# Nanobody design review: addiction module protein

The target is an addiction module protein from Micrococcaceae.

Target sequence: MNSSKLNHYLNDPRGPEEVLPILTAEDLANLLDALYRNLDTPEPEFGAQAWYEMAVEESCRRSAASPDGAAHGVA

Starting nanobody, numbered sequentially along the chain: EVQLVESGGGVVQPGGSLRLSCAASGFLLNVVRLYWYRQAAGIERELIASIAISGSTDYVDSVKGRFTISRDNSENTMYLQMNSLRAEDTGLYYCAADRFRLRRKKRYWGQGTLVTVSS

A model of the two together, with the target as the first chain:
Amino acid sequence: MNSSKLNHYLNDPRGPEEVLPILTAEDLANLLDALYRNLDTPEPEFGAQAWYEMAVEESCRRSAASPDGAAHGVA
Amino acid sequence: EVQLVESGGGVVQPGGSLRLSCAASGFLLNVVRLYWYRQAAGIERELIASIAISGSTDYVDSVKGRFTISRDNSENTMYLQMNSLRAEDTGLYYCAADRFRLRRKKRYWGQGTLVTVSS
């Protein structure tokens, strides 16, 4: 995911609470990766950390809801 | 607690194959960047393969075409398939995982598993 697509998410007026639950697994993984890369720079984009934390939580929520259960040791 | 545990190391002849495993507990592998490193005696640990959160893979030239990194999210386990092994592949193999917590990048390491390639 390029920086232009990342900024599209960061500036979405709906915010991460509304956007993250409706993403496909592929889009969520790509967004998470782009957020990680952005945070690993000297000047991360405003809002990137909040989106990253919420995207991790959304990934954990989906794993807990799967038939494989919640037992991967996530707190 | 967060833990990474490698297994699958052993002694093989040149040209042989091994499959290493890295089992994670305390976090999901699909939300972190994952790495395999190796360390030969007397030299520093070197990165050899990585898999991004997106699933995209990357390798150093010395292992390209011979090693394959993968992950199984349902088993919360990462793998390294090593084919066409050479004597220079001998060393301790470590898995590592990176994520951001509280605005800080944090790396977690396994204990290592030994691979010996000898005739």

Every structure and binding effect described here is a computational prediction, not a measurement.

## 1. p.Arg33Phe + p.Lys106Leu

The predicted consequence of p.Arg33Phe + p.Lys106Leu for complex formation is essentially no difference. In CDR1, Arg33 forms a salt bridge with target Asp33 and lies against target Tyr36. Phenylalanine gives up the charge pair but rests on target Asp33, Tyr36 and Arg37, while binder Ser54 gains hydrogen bonding to Asp33, which may compensate. Neither residue at CDR3 position 106 keeps contact with the target. The starting design remains the current lead.

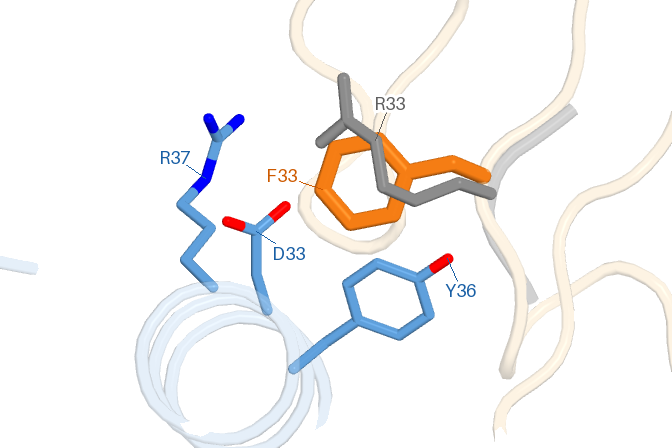
The site of p.Arg33Phe, with the old side chain in gray, the new one in orange, and target Asp33, Tyr36 and Arg37 in blue. The close-ups each come from a single predicted structure, whose polar contacts are dashed; the text follows the consensus of the predictions, so the two can differ.

## 2. p.Ala52Lys + p.Ile53Leu

Should p.Ala52Lys + p.Ile53Leu be made, recognition of the target is expected to deteriorate. In the current lead's CDR2, Ala52 only grazes target Asp33, while Ile53 sits against target Leu32, Asp33 and Tyr36 and makes a backbone hydrogen bond to Asp33. The mutant cannot be placed reliably on the target. A long lysine may crowd the site, or leucine's different branching may spoil the fit. Neither is kept.

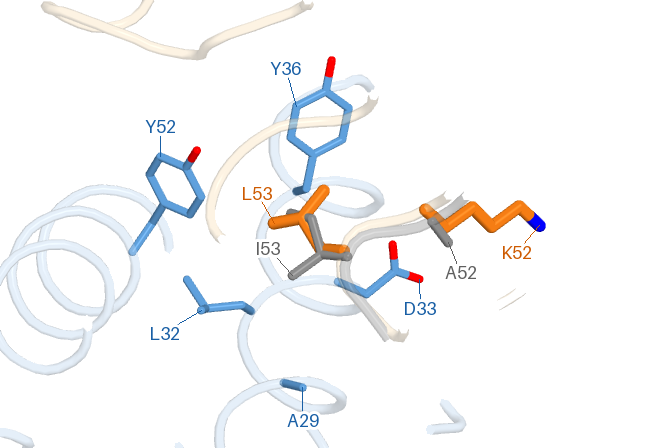
The sites of p.Ala52Lys + p.Ile53Leu, with target Ala29, Leu32, Asp33, Tyr36 and Tyr52.

## 3. p.Arg33Met + p.Ala52Thr

Carrying p.Arg33Met + p.Ala52Thr, the nanobody is predicted to bind more strongly than the current lead. Met33 loses the salt bridge but covers target Asp33 and Tyr36, and the Thr52 hydroxyl adds a hydrogen bond to Asp33. Binder Ser54 now also bonds to Asp33 and reaches target Ala29, although binder Val31 and Ile53 lose contact with target Leu32 and Tyr36, respectively. Small, neutral donors appear to serve the aspartate well, but the credit belongs to the pair. This mutant becomes the current lead.

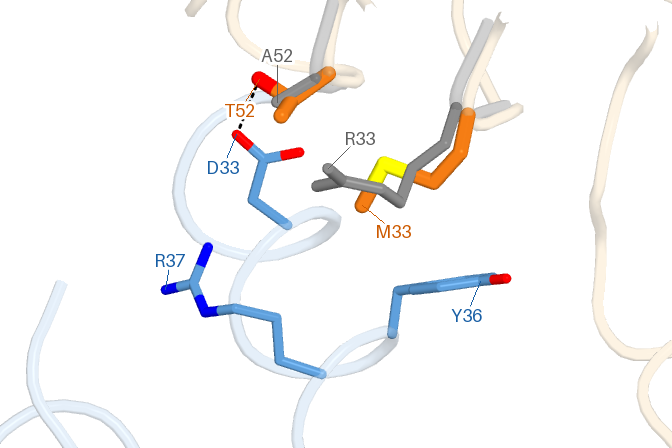
The sites of p.Arg33Met + p.Ala52Thr, with target Asp33, Tyr36 and Arg37.

## 4. p.Val31Met + p.Ser54Arg

For p.Val31Met + p.Ser54Arg, the computed effect on complex formation is a large loss. Val31 in CDR1 normally meets target Val56, and Ser54 in CDR2 fits against target Ala29 and Asn30 while hydrogen bonding to Asp33. No dependable arrangement of the mutant complex emerges. Both replacements are longer, so crowding is plausible, as is the loss of the serine hydroxyl. The current lead stands.

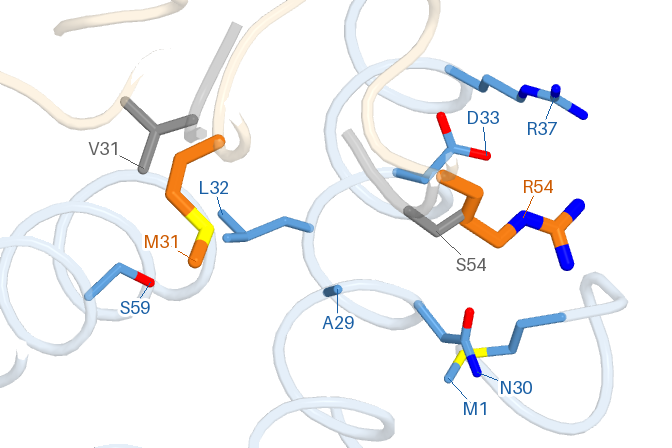
The sites of p.Val31Met + p.Ser54Arg, with target residues including Ala29, Asn30, Leu32, Asp33 and Ser59.

## 5. p.Phe100Leu + p.Arg103Ser

With p.Phe100Leu + p.Arg103Ser in CDR3, recognition is predicted to deteriorate sharply. Binder Phe100 nestles among target Tyr36, Leu39, Asp40 and Tyr52, with a backbone hydrogen bond to Tyr52, and binder Arg103 leans on target Gln49. The mutant's position on the target is uncertain. Leucine may be unable to replace a broad ring between tyrosines, though its effect is not isolated. Both mutations are dropped.

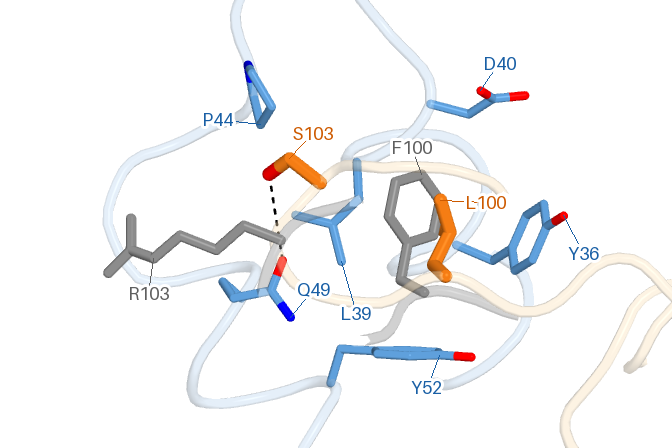
The sites of p.Phe100Leu + p.Arg103Ser, with target Tyr36, Leu39, Asp40, Pro44, Gln49 and Tyr52.

## 6. p.Phe27Val + p.Lys105Leu

Bearing p.Phe27Val + p.Lys105Leu, the nanobody is modelled as a weaker binder than the current lead. CDR1 position 27 only brushes the target's C-terminal end with either residue. In CDR3, Lys105 forms a salt bridge with target Asp40, whereas leucine rests on target Tyr36 instead. Losing the charge pair is the likelier cause, although Val27 may contribute. Neither mutation goes forward.

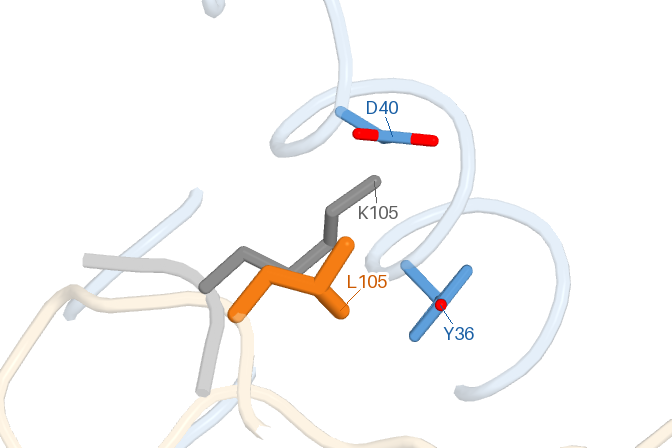
The site of p.Lys105Leu, with target Tyr36 and Asp40.

## 7. p.Phe100Val + p.Arg103His

The modelled consequence of p.Phe100Val + p.Arg103His for complex formation is a large loss. The mutant has no trustworthy bound structure to compare. Valine offers even less surface than leucine to the patch around target Tyr36 and Tyr52, and histidine has less reach than arginine toward target Gln49. This again suggests a need for Phe100, with the caveat that position 103 changes both times. The current lead is retained.

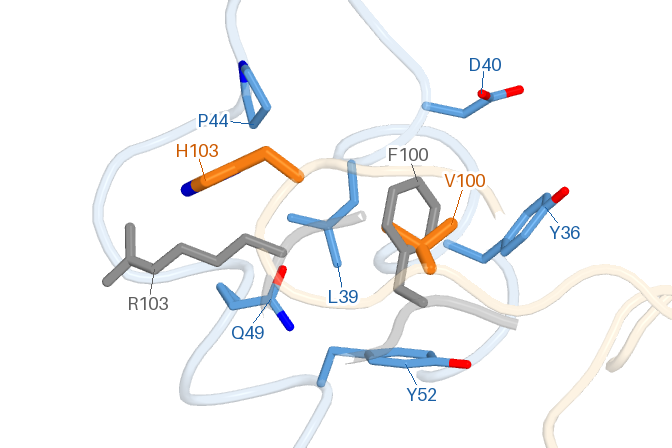
The sites of p.Phe100Val + p.Arg103His, with target Tyr36, Leu39, Asp40, Pro44, Gln49 and Tyr52.

## 8. p.Gly26Tyr + p.Ser54Arg

Should p.Gly26Tyr + p.Ser54Arg be made, predicted recognition deteriorates greatly. In CDR1, Gly26 skims target Ala75, while tyrosine settles on target Gly73. Arg54 still touches target Asp33 but lacks serine's hydrogen bonds. Binder Thr52 also loses its bond to Asp33, Met33 loses its contact there, and Ile53 leaves target Ala29. Arginine has now appeared in two large losses, which suggests that it disrupts this compact network. The pair is discarded.

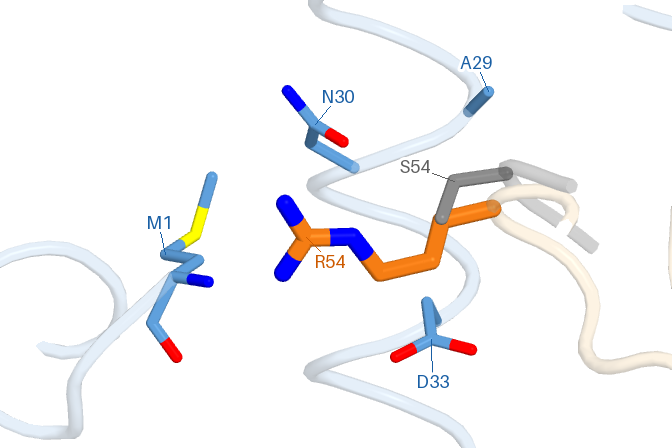
The site of p.Ser54Arg, with target Met1, Ala29, Asn30 and Asp33.

## 9. p.Met33Leu

Carrying p.Met33Leu, the nanobody is expected to bind about as well as the current lead. Methionine spans target Asp33 and Tyr36, while the shorter, branched leucine reaches only Tyr36. The missing contact seems to cost little in this background. With nothing gained, Met33 stays.

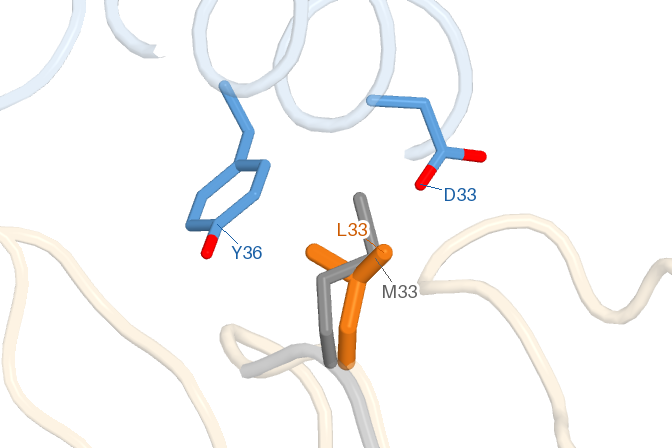
The site of p.Met33Leu, with target Asp33 and Tyr36.

## 10. p.Lys106Ile

For p.Lys106Ile, the predicted effect on complex formation is a gain. Neither side chain at this CDR3 position engages the target consistently, so contacts do not explain the result. A β-branched residue might influence the loop's shape; leucine brings no net gain in mutant 1, though there it accompanies another mutation. The Ile106 mutant becomes the current lead.

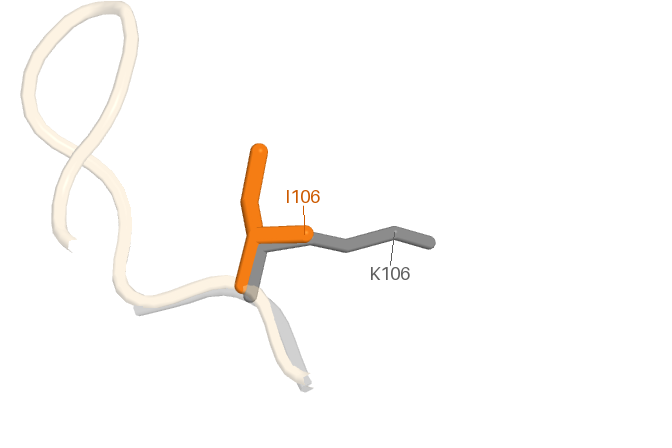
The site of p.Lys106Ile, with no target residue near enough to be drawn.

## 11. p.Ser56Val + p.Arg101Ser

With p.Ser56Val + p.Arg101Ser, recognition is expected to improve. Position 56 in CDR2 and position 101 in CDR3 make no lasting target contact before or after, and binder Leu28 loses its contact with target Ser63. The interface therefore offers no explanation, and neither mutation can be credited alone. Both enter the current lead.

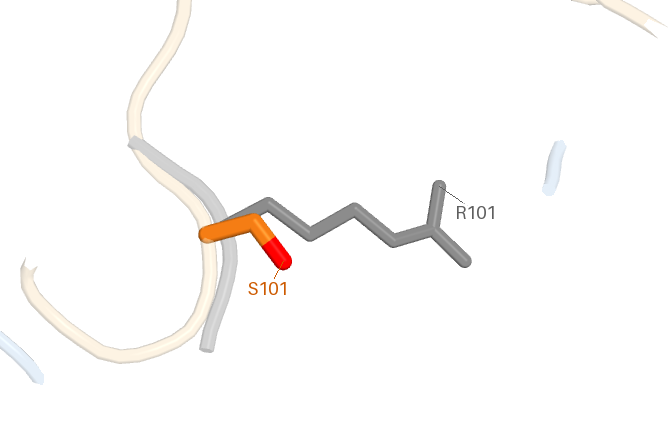
The site of p.Arg101Ser, with no target residue close enough to appear.

## 12. p.Ile53Leu + p.Lys105Tyr

Bearing p.Ile53Leu + p.Lys105Tyr, the nanobody is predicted to bind far more weakly than the current lead. Binder Ile53 lies on target Ala29 and Leu32 with a backbone bond to Asp33, and binder Lys105 pairs with target Asp40. The mutant finds no convincing placement. Tyrosine cannot supply the positive charge, and leucine may fit the helix less well. Both positions figure in earlier losses, so either could be responsible. Neither change is adopted.

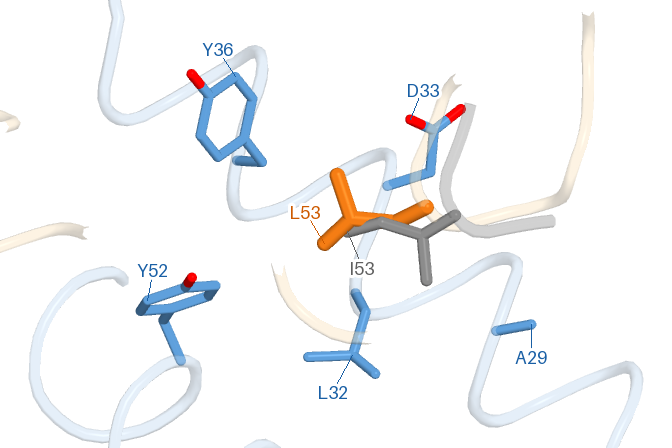
The site of p.Ile53Leu, with target Ala29, Leu32, Asp33, Tyr36 and Tyr52.

## 13. p.Asp98Ser + p.Arg103Ile

The computed consequence of p.Asp98Ser + p.Arg103Ile for complex formation is a large loss. In CDR3, Asp98 hydrogen bonds to target Tyr36; serine stays in contact but loses the bond. Ile103 gives up arginine's packing and backbone hydrogen bond with target Gln49. A carboxylate is a good acceptor for a tyrosine hydroxyl, so its removal is a plausible cause, though not an isolated one. The current lead is unchanged.

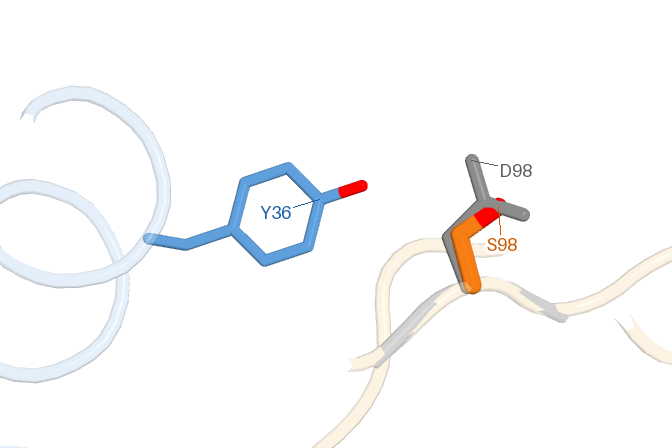
The site of p.Asp98Ser, with target Tyr36.

## 14. p.Asn30Leu

Should p.Asn30Leu be made, recognition is predicted to continue essentially unaltered. Binder Asn30 in CDR1 only grazes target Ser63, and leucine makes similarly faint contact with target Ser59 and Ser63. These small polar residues probably offer a hydrophobic side chain little to bury against. Asparagine is kept.

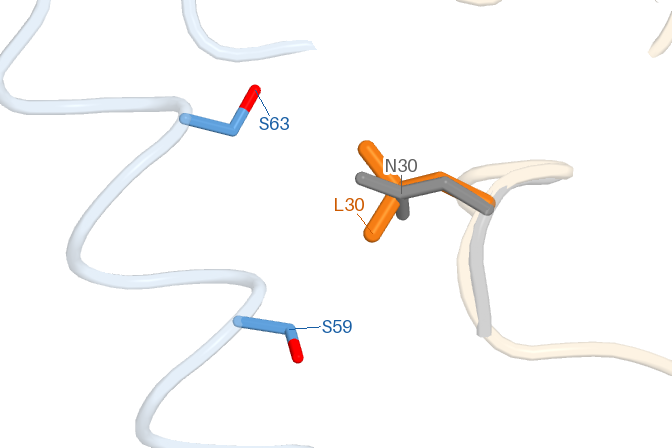
The site of p.Asn30Leu, with target Ser59 and Ser63.

## 15. p.Arg103Val + p.Arg107Val

Carrying p.Arg103Val + p.Arg107Val in CDR3, the nanobody is modelled as a stronger binder than the current lead. Val103 retains only a trace of arginine's contact with target Gln49, and position 107 has no stable contact either way. Binder Tyr35 gains a hydrogen bond to target Tyr36, while Lys105 loses packing on target Asp40 but keeps its salt bridge. The benefit may come indirectly from a shift in the loop.

Arg103 is evidently replaceable here, which points toward Phe100 and Asp98 as the costly removals in mutants 5, 7 and 13. Both valines join the current lead.

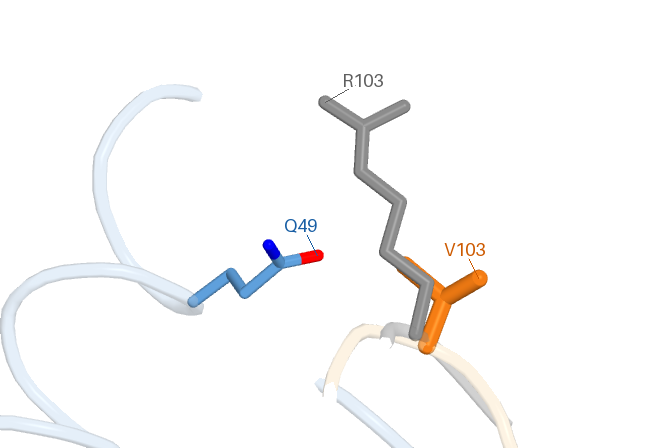
The site of p.Arg103Val, with target Gln49.

## 16. p.Met33Leu

For p.Met33Leu on the updated lead, the predicted effect on complex formation is a large loss. Leucine again touches target Tyr36 but not Asp33. This time binder Tyr35 also loses its hydrogen bond to Tyr36, while binder Val103 gains packing and a backbone bond with target Gln49. The Tyr35 bond is not there to lose in mutant 9, which may explain why the same mutation is neutral in that background. Met33 stays.

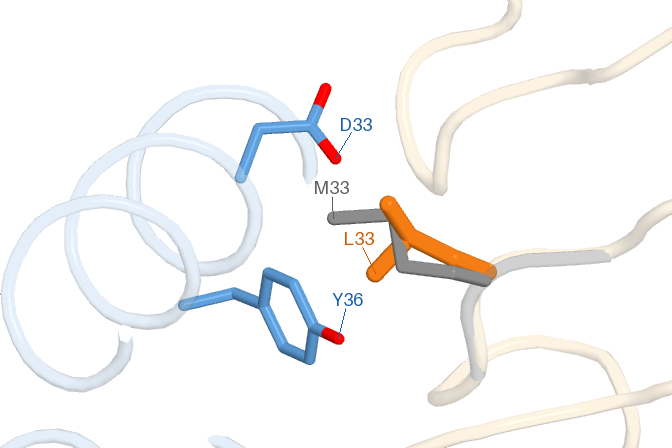
The site of p.Met33Leu, with target Asp33 and Tyr36.

## The final design and what the target favors

The best design is mutant 15, predicted to bind far better than the start, with a confidently modelled interface. It carries p.Arg33Met + p.Ala52Thr + p.Ser56Val + p.Arg101Ser + p.Arg103Val + p.Lys106Ile + p.Arg107Val.

Final sequence: EVQLVESGGGVVQPGGSLRLSCAASGFLLNVVMLYWYRQAAGIERELIASITISGVTDYVDSVKGRFTISRDNSENTMYLQMNSLRAEDTGLYYCAADRFSLVRKIVYWGQGTLVTVSS

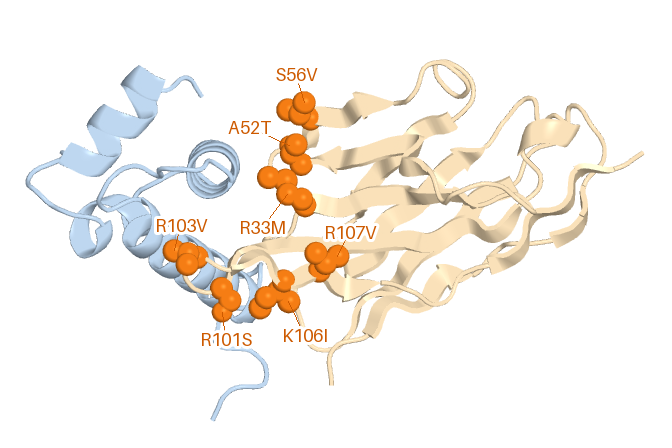
The final complex, with the target in pale blue, the binder in pale orange and side chains that differ from the start as orange spheres.

The predictions favor a binder centered on the target helix bearing Asp33, Tyr36 and Asp40. Target Asp33 is suited by small hydroxyl side chains, binder Thr52 and Ser54, with Ile53 providing a branched hydrophobic surface for target Ala29 and Leu32. The binder's flexible, unbranched Met33 spans Asp33 and Tyr36. Target Tyr36 takes hydrogen bonds with binder Tyr35 and Asp98 and aromatic packing from Phe100, while target Asp40 favors the positive charge of Lys105. On a second helical stretch, the binder's hydrophobic Leu28 and Val31 cover target Cys60 and Val56.

The predictions also favor neutral residues over the original basic ones at binder positions 101, 103, 106 and 107, although only 106 is tested alone and direct contacts do not account for the trend. They disfavor long, charged residues at 52 and 54, leucine at 53, smaller aliphatic residues at 100, removal of the charge at 98 or 105 and, in the final background, leucine at 33. Apart from the last, these cautions are inferred from paired mutations.